# A helical minibinder on the sheet and helices of an RNA cyclase

A protein surface that mixes hydrocarbon, backbone amides and charged groups poses a chemical problem: a partner must displace water from it and compensate the polar groups it covers. Here that surface was formed by strands and neighboring helices of RNA 3'-terminal-phosphate cyclase (ATP) from Chloroflexota, and the partner was a 63-residue minibinder. Every structure and binding outcome described here was computed rather than measured.

Target sequence, possibly one domain of the enzyme: MAGLKEDSRGELVRVSILSATARLPAHIRERQARRAVQRLEAAGIRCQTPEIVDAPSPGTGTAVFLRAEYESALAGFTGLGARGKPSEAVADEAVDAFLAHHRSGAPIDPHLADQLILPLALTSQPSVFTTSVVTQHLLTNAWVVQQFLDVDIRISGNEGSAGRVVIE

Starting binder: SDEVFEFLVSLIKIIVSDPKDKPFSDKMIEVLEQLHNSGKHSPDDLAYLFNLLIDIYFEVKKR

Predicted structure:
């Protein structure tokens, strides 16, 4: 593997939270934000003041978006509302996913492959790495990034099998 | 027909509100719509893809 370092993400720099609802009372997005902050503080992680948003939408919805900025990586985590799901559970879904990612900061795992595409695509140097499984998420991620960045991302290997990712 | 897709589109418009960034916002919406219409992505997958789109926007804007 070339173009990667073992410590590919660096230290956590910033965590930001967006709590949003559409066609729901304000206390729902406020409870989501408060719960997310409480959970992060309990884990010893400071976050920026949450952004709390009432979104225009024809339907109802609720979500919490958590963005984690590392020195050399970005990661996003989401909790989505569902029928019967309390506000705190929406927040917990996003925070749990982030904490799992944050605490796993050791070697590349299957989820890390998806998260490496954007940071590596933003560098001027070519990168090559292998993944144990080519997933639909990996393929879609690569396609989406190429819609916005002038970069060539080639993935060899079939979905469900091991593969190799080349970014240049 | 899909409330999650419409909710995410409205969030893109709120987050990417600078008039100078409207072409970028329009493309983000177009890409998300193509992914939604493919029928291959669950609501949770669309939320993941939304996060990716937002990350791309802020990284490009920083540079």
């Amino acid at each position: 593997m070339a173009g990667l370092k073992e410590d590919s993400r660096g230290e956590l720099v910033r965590v930001s939270i967006l709590s949003a609802t559409a066609r729901l009372p304000a206390h729902i997005r406020e409870r989501q934000a408060r719960r997310a902050v409480q959970r992060l503080e309990a884990a010893g992680i400071r976050c920026q003041t949450p952004e709390i948003v009432d979104a225009p939408s024809p339907g109802t919805g609720t979500a919490v978006f958590l963005r984690a900025e590392y020195e050399s990586a970005l990661a996003g985590f989401t909790g989505l509302g569902a029928r019967g799901k309390p506000s705190e559970a929406v927040a917990d879904e996003a925070v749990d996913a982030f904490l799992a990612h944050h605490r796993s900061g050791a070697p590349i795992d299957p989820h890390l492959a998806d998260q490496l595409i954007l940071p590596l695509a933003l560098t001027s140097q070519p990168s090559v790495f292998t993944t144990s499984v080519v997933t639909q998420h990996l393929l879609t991620n690569a396609w989406v990034v190429q819609q916005f960045l002038d970069v060539d991302i080639r993935i060899s290997g079939n979905e469900g099998s091991a593969g190799r990712v080349v970014i240049e | 027909s899909d409330e999650v897709f419409e909710f995410l589109v409205s969030l893109i418009k709120i987050i990417v509100s600078d008039p100078k960034d409207k072409p970028f916002s329009d493309k983000m919406i177009e890409v998300l719509e193509q992914l939604h219409n493919s029928g291959k992505h669950s609501p949770d997958d669309l939320a993941y893809l939304f996060n990716l789109l937002i990350d791309i926007y802020f990284e490009v804007k920083k540079r």

The starting binder, which could not be placed reliably on the target, was the first running best. All swaps were in the binder, and each variant was built on the running best and compared with it.

## Binder helices facing the strands

For p.Phe7Val, in the first helix, the predicted result was a neutral change. The smaller valine found no lasting contact with the target, and the poorly defined parent complex gave no indication of what the ring had been doing. The starting design remained the running best.

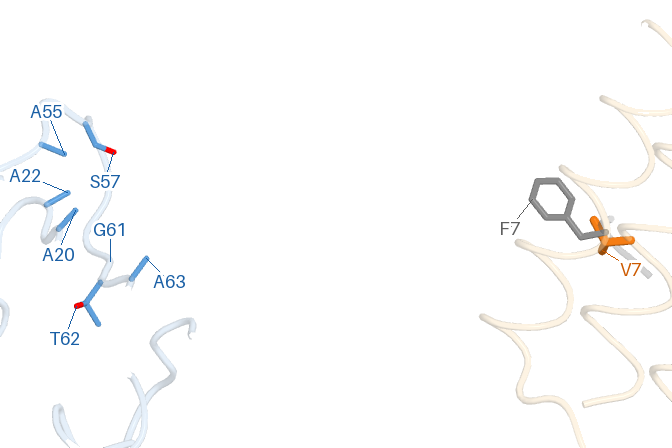
The p.Phe7Val swap near target Ala20, Ala22 and Ala63, with the old side chain gray, the new one orange and target residues blue. Dashes in these pictures mark polar contacts in a single prediction; the discussion ignores those that don't recur across predictions.

In simulations of the complex, the p.Asp55Thr variant bound far more favorably and became the running best. Where the aspartate had lacked a defined placement, the threonine, in the third helix, packed against target Arg67. Burying a carboxylate is costly, so a small neutral side chain may have let this helix settle onto the target.

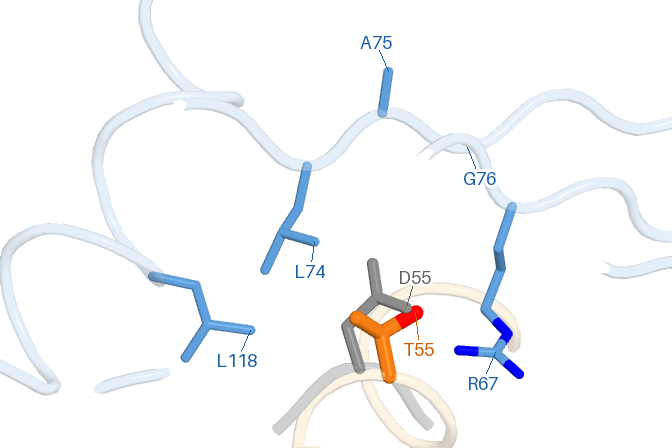
The p.Asp55Thr swap with target Arg67, Leu74, Gly76 and Leu118.

## The rims of the interface

Modeling suggested that with p.Glu6Met, p.Ser10Met, p.Gln34Leu and p.Glu59Tyr the binder lost much affinity. Met6 packed on target Pro58, which the glutamate had only grazed, and Met10 kept the serine's contacts, but Leu34 drew away from target Trp143. Tyr59 still packed on target Leu74 and Leu122 while removing a like-charge pairing with target Glu69. Binder Thr55 left target Arg67, so the added hydrophobic bulk may have shifted the fit.

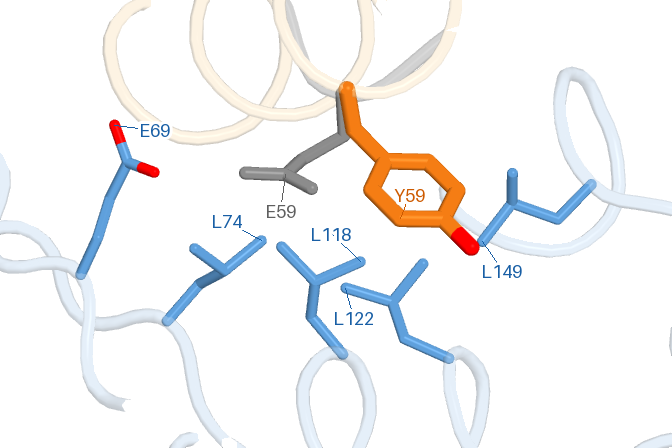
The p.Glu59Tyr swap with target Glu69, Leu74 and Leu122.

Computationally, the binder carrying p.Val31Ile and p.Glu59Tyr bound unfavorably compared with the running best. Ile31, in the second helix, touched target Trp143, Gln147 and Phe148 just as valine had. Tyr59 hydrogen-bonded to target Glu69 but gave up the glutamate's packing on target Leu74. The tyrosine had now appeared in two setbacks, although never alone.

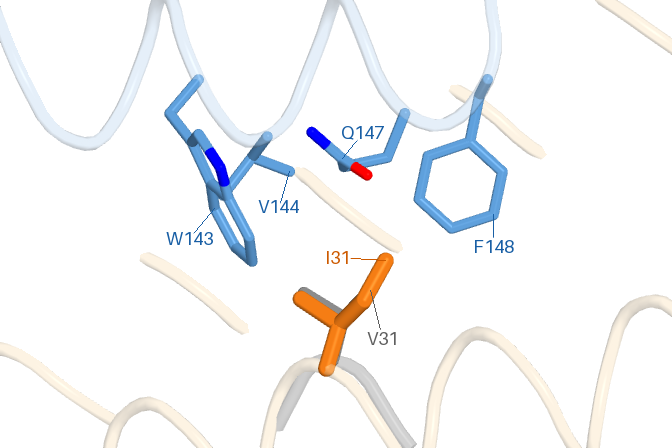
The p.Val31Ile swap with target Trp143, Val144, Gln147 and Phe148.

With p.Glu6Tyr and p.Leu8Val in the first helix, the complex was predicted to be more stable, and both swaps were carried forward. Tyr6 rested on target Pro58, where glutamate had made only glancing contact; aromatic rings commonly pair well with proline. Position 8 moved from target Phe65 to Leu80, and binder Ile15 picked up Phe65. Either swap could have supplied the gain.

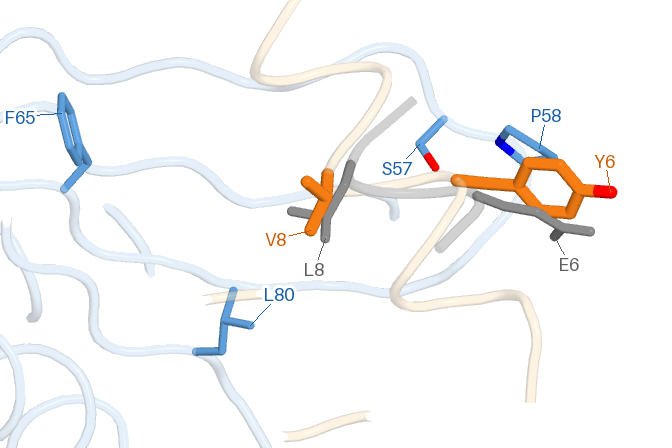
The p.Glu6Tyr and p.Leu8Val swaps with target Pro58, Phe65 and Leu80.

The variant combining p.Ile56Met and p.Phe58Trp showed a large loss of predicted affinity. Met56 retained isoleucine's partners, target Leu118, Val145 and Phe148, while Trp58 reached beyond target Arg67 to Phe65 and Leu74. Binder Thr55, however, lost its packing on target Leu118. The larger ring or the more flexible methionine may have unsettled this part of the third helix.

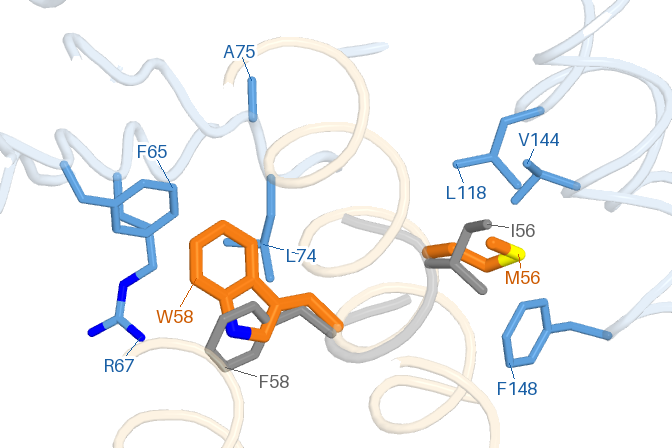
The p.Ile56Met and p.Phe58Trp swaps with target Phe65, Arg67, Leu118 and Phe148.

## Along the third helix

Taken together, p.Val8Leu, p.Ser17Gly, p.Tyr48Ser and p.Asn51Ser were a predicted improvement and gave the new running best. Ser51 kept asparagine's packing on target Gly76 and hydrogen-bonded to both the side chain and backbone of target Thr78, suggesting that a short hydroxyl suited this strand. Ser48 surrendered tyrosine's hydrogen bonds to target Asp114, His137 and Asn141, which were evidently dispensable in this combination. The restored Leu8 left target Leu80, which binder Val4 took up, and loop position 17 stayed out of contact. No single swap could be credited.

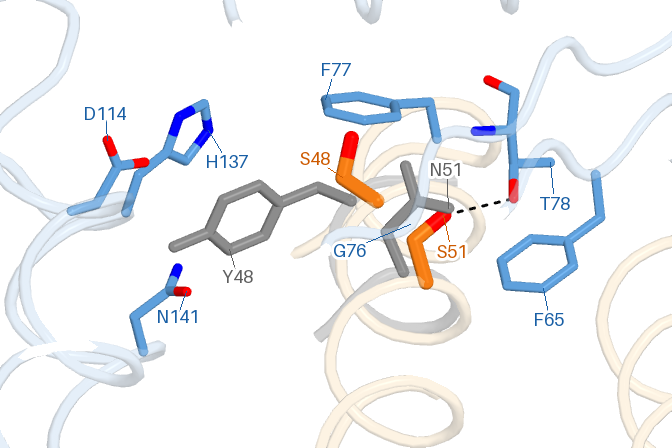
The p.Asn51Ser and p.Tyr48Ser swaps with target Gly76, Thr78, Asp114, His137 and Asn141.

In simulations, the p.Val60Ile variant bound about as favorably as the running best and was not retained. Isoleucine packed on target Leu149, which valine had only brushed. Extra contact at this end of the helix apparently added little.

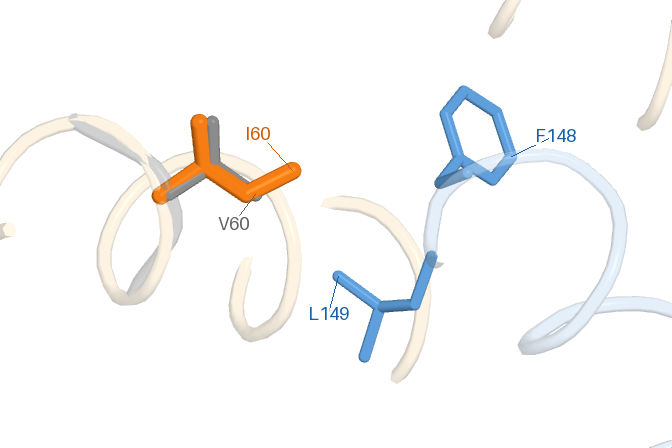
The p.Val60Ile swap with target Phe148 and Leu149.

Upon p.Leu52Ala, modeling suggested a sharp fall in affinity. Leucine had packed against Leu118, Asn141 and Val144 on the target's helices, and alanine reached none of them. Binder Lys27 and Val31 also lost contacts with target Gln147 and Phe148, respectively. This lone swap implied that leucine filled a largely nonpolar hollow and helped seat the neighboring helix.

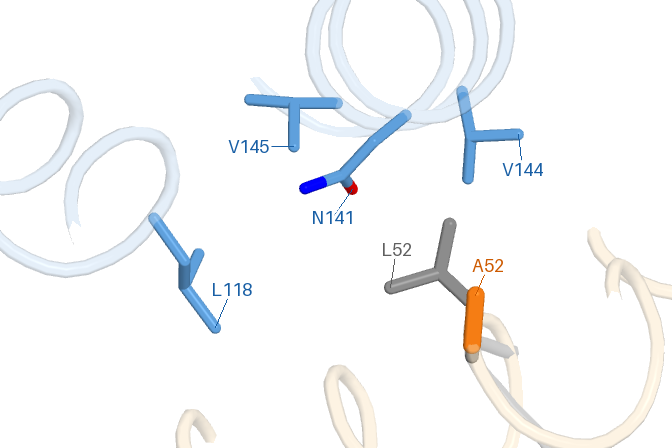
The p.Leu52Ala swap with target Leu118, Asn141 and Val144.

The binder carrying p.Asp44Glu was computed to bind far less favorably than the running best. Aspartate had lain near the like charge of target Glu93, whereas glutamate packed on target Leu80, seemingly a good exchange. Yet binder Glu3, Ile15 and Lys27 all lost contacts. The local chemistry did not explain the result, although one added methylene may have displaced the whole binder.

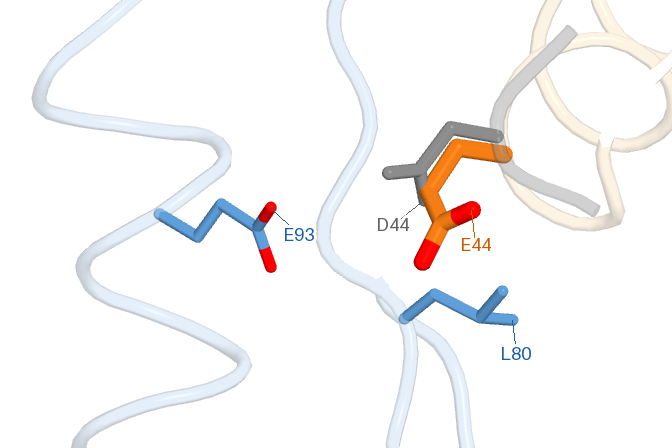
The p.Asp44Glu swap with target Leu80 and Glu93.

## Charged and polar groups against the sheet

With p.Leu11Ile, p.Phe24Leu, p.Ala47Glu and p.Phe58Asp, the complex was expected to be less stable. Position 11 remained in marginal contact, and Leu24 kept the ring's partner, target Phe148. Asp58 replaced packing on target Arg67 with a salt bridge. Glu47 hydrogen-bonded to the backbone of target Leu80, but lost alanine's contact with target Thr78 and approached target Glu93. Repulsion and the cost of shedding water may have outweighed the new polar bonds.

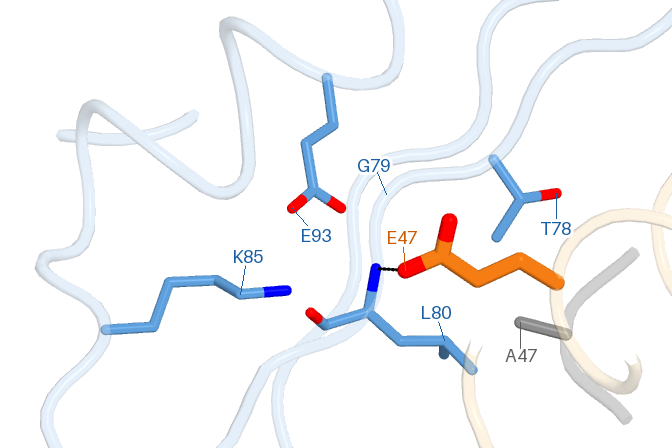
The p.Ala47Glu swap with target Thr78, Leu80, Lys85 and Glu93.

Combining p.Leu52Arg, p.Ile54Gly, p.Thr55Ser and p.Glu59Asn led to a steep predicted loss, with no reliable placement on the target. Previously, Leu52 had filled its hollow, Ile54 had packed on target Phe65, and Thr55 and Glu59 had hydrogen-bonded to the backbone of target Gly76 and Leu74, respectively. A charge in the hollow, a helix-weakening glycine and the loss of threonine's methyl were all plausible causes.

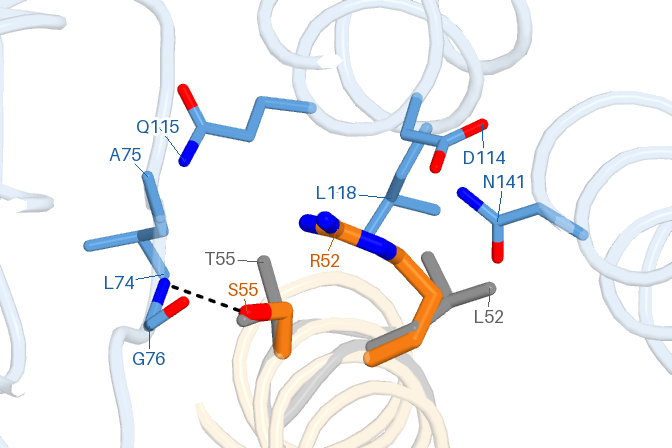
The p.Leu52Arg and p.Thr55Ser swaps with target Leu74, Gly76, Leu118 and Asn141.

For p.Ala47Asn with p.Phe50Val, the prediction was a major setback. Asn47 traded alanine's packing on target Thr78 and Leu80 for a hydrogen bond to Thr78, while binder Ser51 lost its own bonds to that residue. Val50 could not reach target Phe65 as the ring had. Competition for a polar partner and lost aromatic packing may both have mattered.

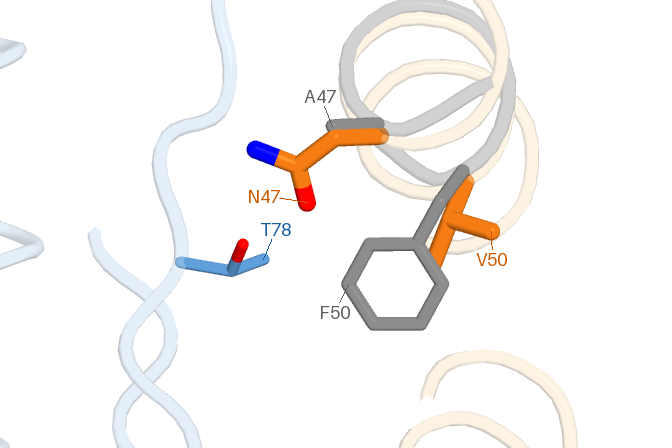
The p.Ala47Asn and p.Phe50Val swaps near target Thr78, with the old binder laid onto the new pose.

In simulations, the variant with p.Ile15Glu and p.Ser51Thr bound much less favorably. Glu15 still touched target Leu18, but brought its charge near target Glu51. Binder Thr51 abandoned serine's contacts with target Gly76 and Thr78 and packed on target Arg67. Its branching methyl may have fitted poorly against the strand, though the new acid was an equally reasonable suspect.

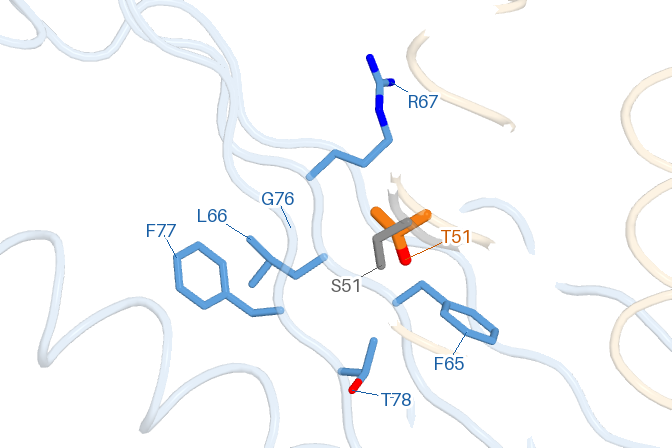
The p.Ser51Thr swap with target Arg67, Gly76 and Thr78.

Modeling suggested that p.Glu3Leu, p.Leu35Lys, p.Pro43Arg and p.Ile56Val together cost a great deal of affinity. Arg43, replacing a barely engaged proline, formed a salt bridge with target Glu93 and bonded to the backbone of target Leu80, although it neared target Lys85. Meanwhile Leu3 loosened from target Gly59, Lys35 left target Trp143, and Val56 only skimmed the surface that isoleucine had packed. The polar gains apparently could not offset the weaker packing.

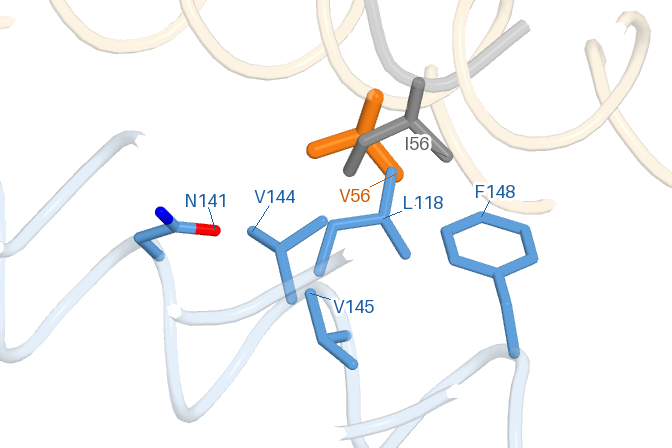
The p.Ile56Val swap with target Leu118, Val144, Val145 and Phe148.

Computationally, the binder with p.His41Arg and p.Phe58His bound less well than the running best. In a binder loop, Arg41 replaced packing on target Thr140 with a hydrogen bond, and binder Leu49 also lost touch with that threonine. His58 lay against target Arg67 as phenylalanine had, but its smaller, more polar ring may have been a poorer partner.

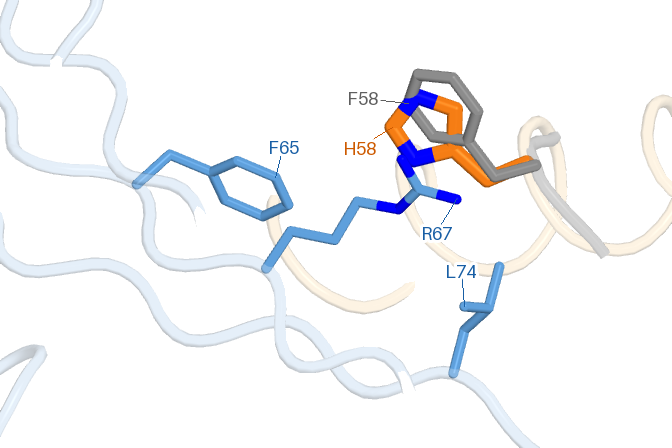
The p.Phe58His swap with target Phe65, Arg67 and Leu74.

## Aromatic and aliphatic contacts across the helices

The complex bearing p.Tyr6Phe, p.Val31Asn, p.Ala47Arg and p.Phe50Leu was predicted to be far less stable and had no well-defined arrangement. The original residues had packed on target Pro58, the Trp143 and Phe148 patch, Thr78 and Leu80, and Phe65, respectively. An amide facing aromatic rings or a long cation in alanine's place could have been disruptive, but the swaps could not be separated.

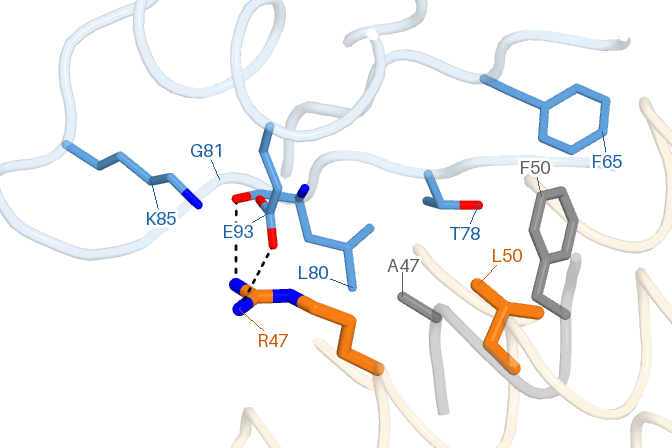
The p.Ala47Arg and p.Phe50Leu swaps with target Phe65, Thr78, Leu80 and Glu93.

The pairing of p.Phe7Trp and p.Ile54Leu produced a large drop in predicted affinity. Phe7 had lain across target Ala20 to Ala22 and Gly61 to Ala63, whereas tryptophan touched only Thr60 and Gly61. Leu54 preserved the contact with target Phe65. The indole may have been too large for this shallow shelf, since binder Glu3, Tyr6 and Ile14 also lost contacts. The earlier neutral valine swap had been tested before the binder had a settled position.

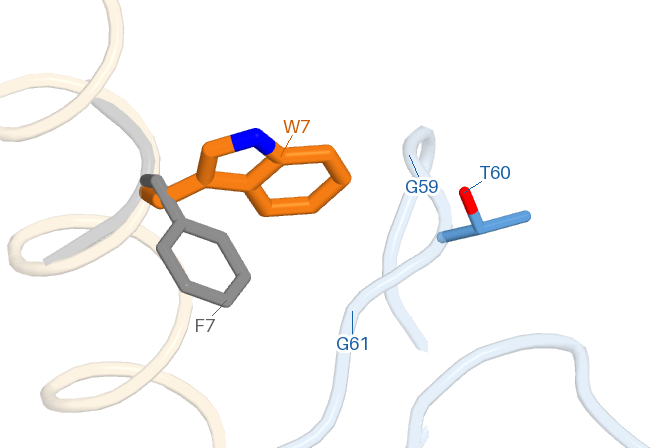
The p.Phe7Trp swap with target Gly59, Thr60 and Gly61, with the old binder laid onto the new pose.

Together, p.Leu11Met, p.Val31Ala, p.Leu35Ala and p.Glu59His were a severe predicted setback that left the binder's position uncertain. Leu11 had made little contact, but Val31 and Leu35 had covered target Trp143, and Glu59 had engaged target Leu74 and Leu122. Shortening both second-helix side chains may have stripped away too much nonpolar surface, though the other swaps could have contributed.

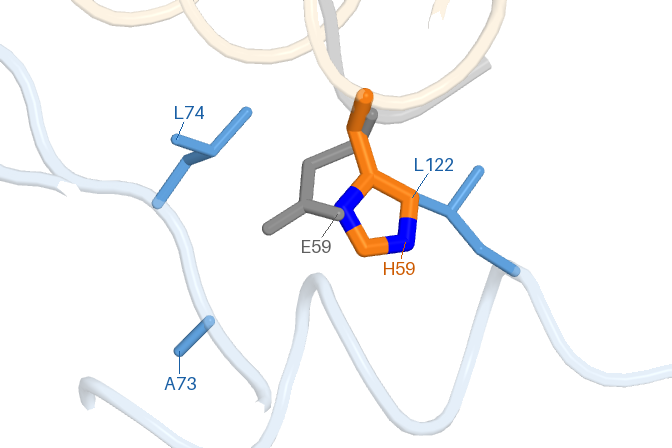
The p.Glu59His swap with target Ala73, Leu74 and Leu122.

## What the target asked of a binder

The best design overall carried p.Glu6Tyr, p.Ser17Gly, p.Tyr48Ser, p.Asn51Ser and p.Asp55Thr. It was predicted to bind far better than the start, with a confidently modeled interface.

Final binder: SDEVFYFLVSLIKIIVGDPKDKPFSDKMIEVLEQLHNSGKHSPDDLASLFSLLITIYFEVKKR

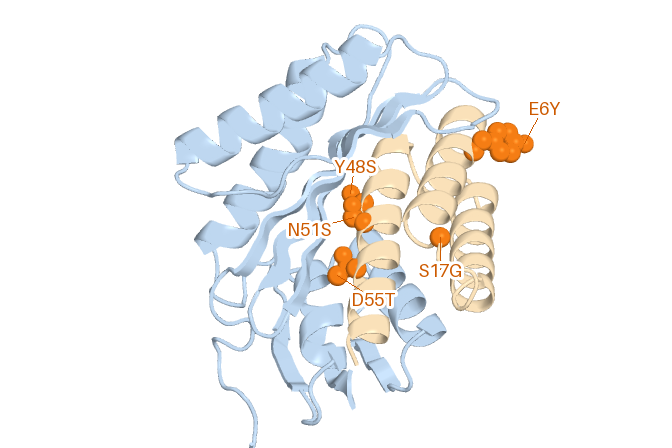
The final complex, with the target pale blue, the binder pale orange and side chains that differ from the start shown as orange spheres.

The predictions favored a closely fitted third helix. Single swaps gave the firmest evidence: neutral threonine over aspartate at binder position 55, against target Leu74, Gly76 and Leu118; leucine over alanine at 52, in the helical hollow; and aspartate over glutamate at 44. Position 60 accepted either valine or isoleucine.

Combined swaps gave more tentative support to small binder residues, Ala47 and Ser51, beside target Thr78, and to binder Glu59 at the backbone of target Leu74. Around these, the models favored aromatic rings at binder positions 6, 7, 50 and 58, facing target Pro58, the alanine and glycine shelf, Phe65 and Arg67, respectively. They also favored aliphatic Val31, Leu35 and Ile56 on the binder, covering the target's patch around Trp143 and Phe148.

The changes to avoid, by these predictions, were shrinking the nonpolar anchors or making them polar, enlarging side chains that already lay close to the sheet, and giving up packing in exchange for a salt bridge or hydrogen bond at the rim.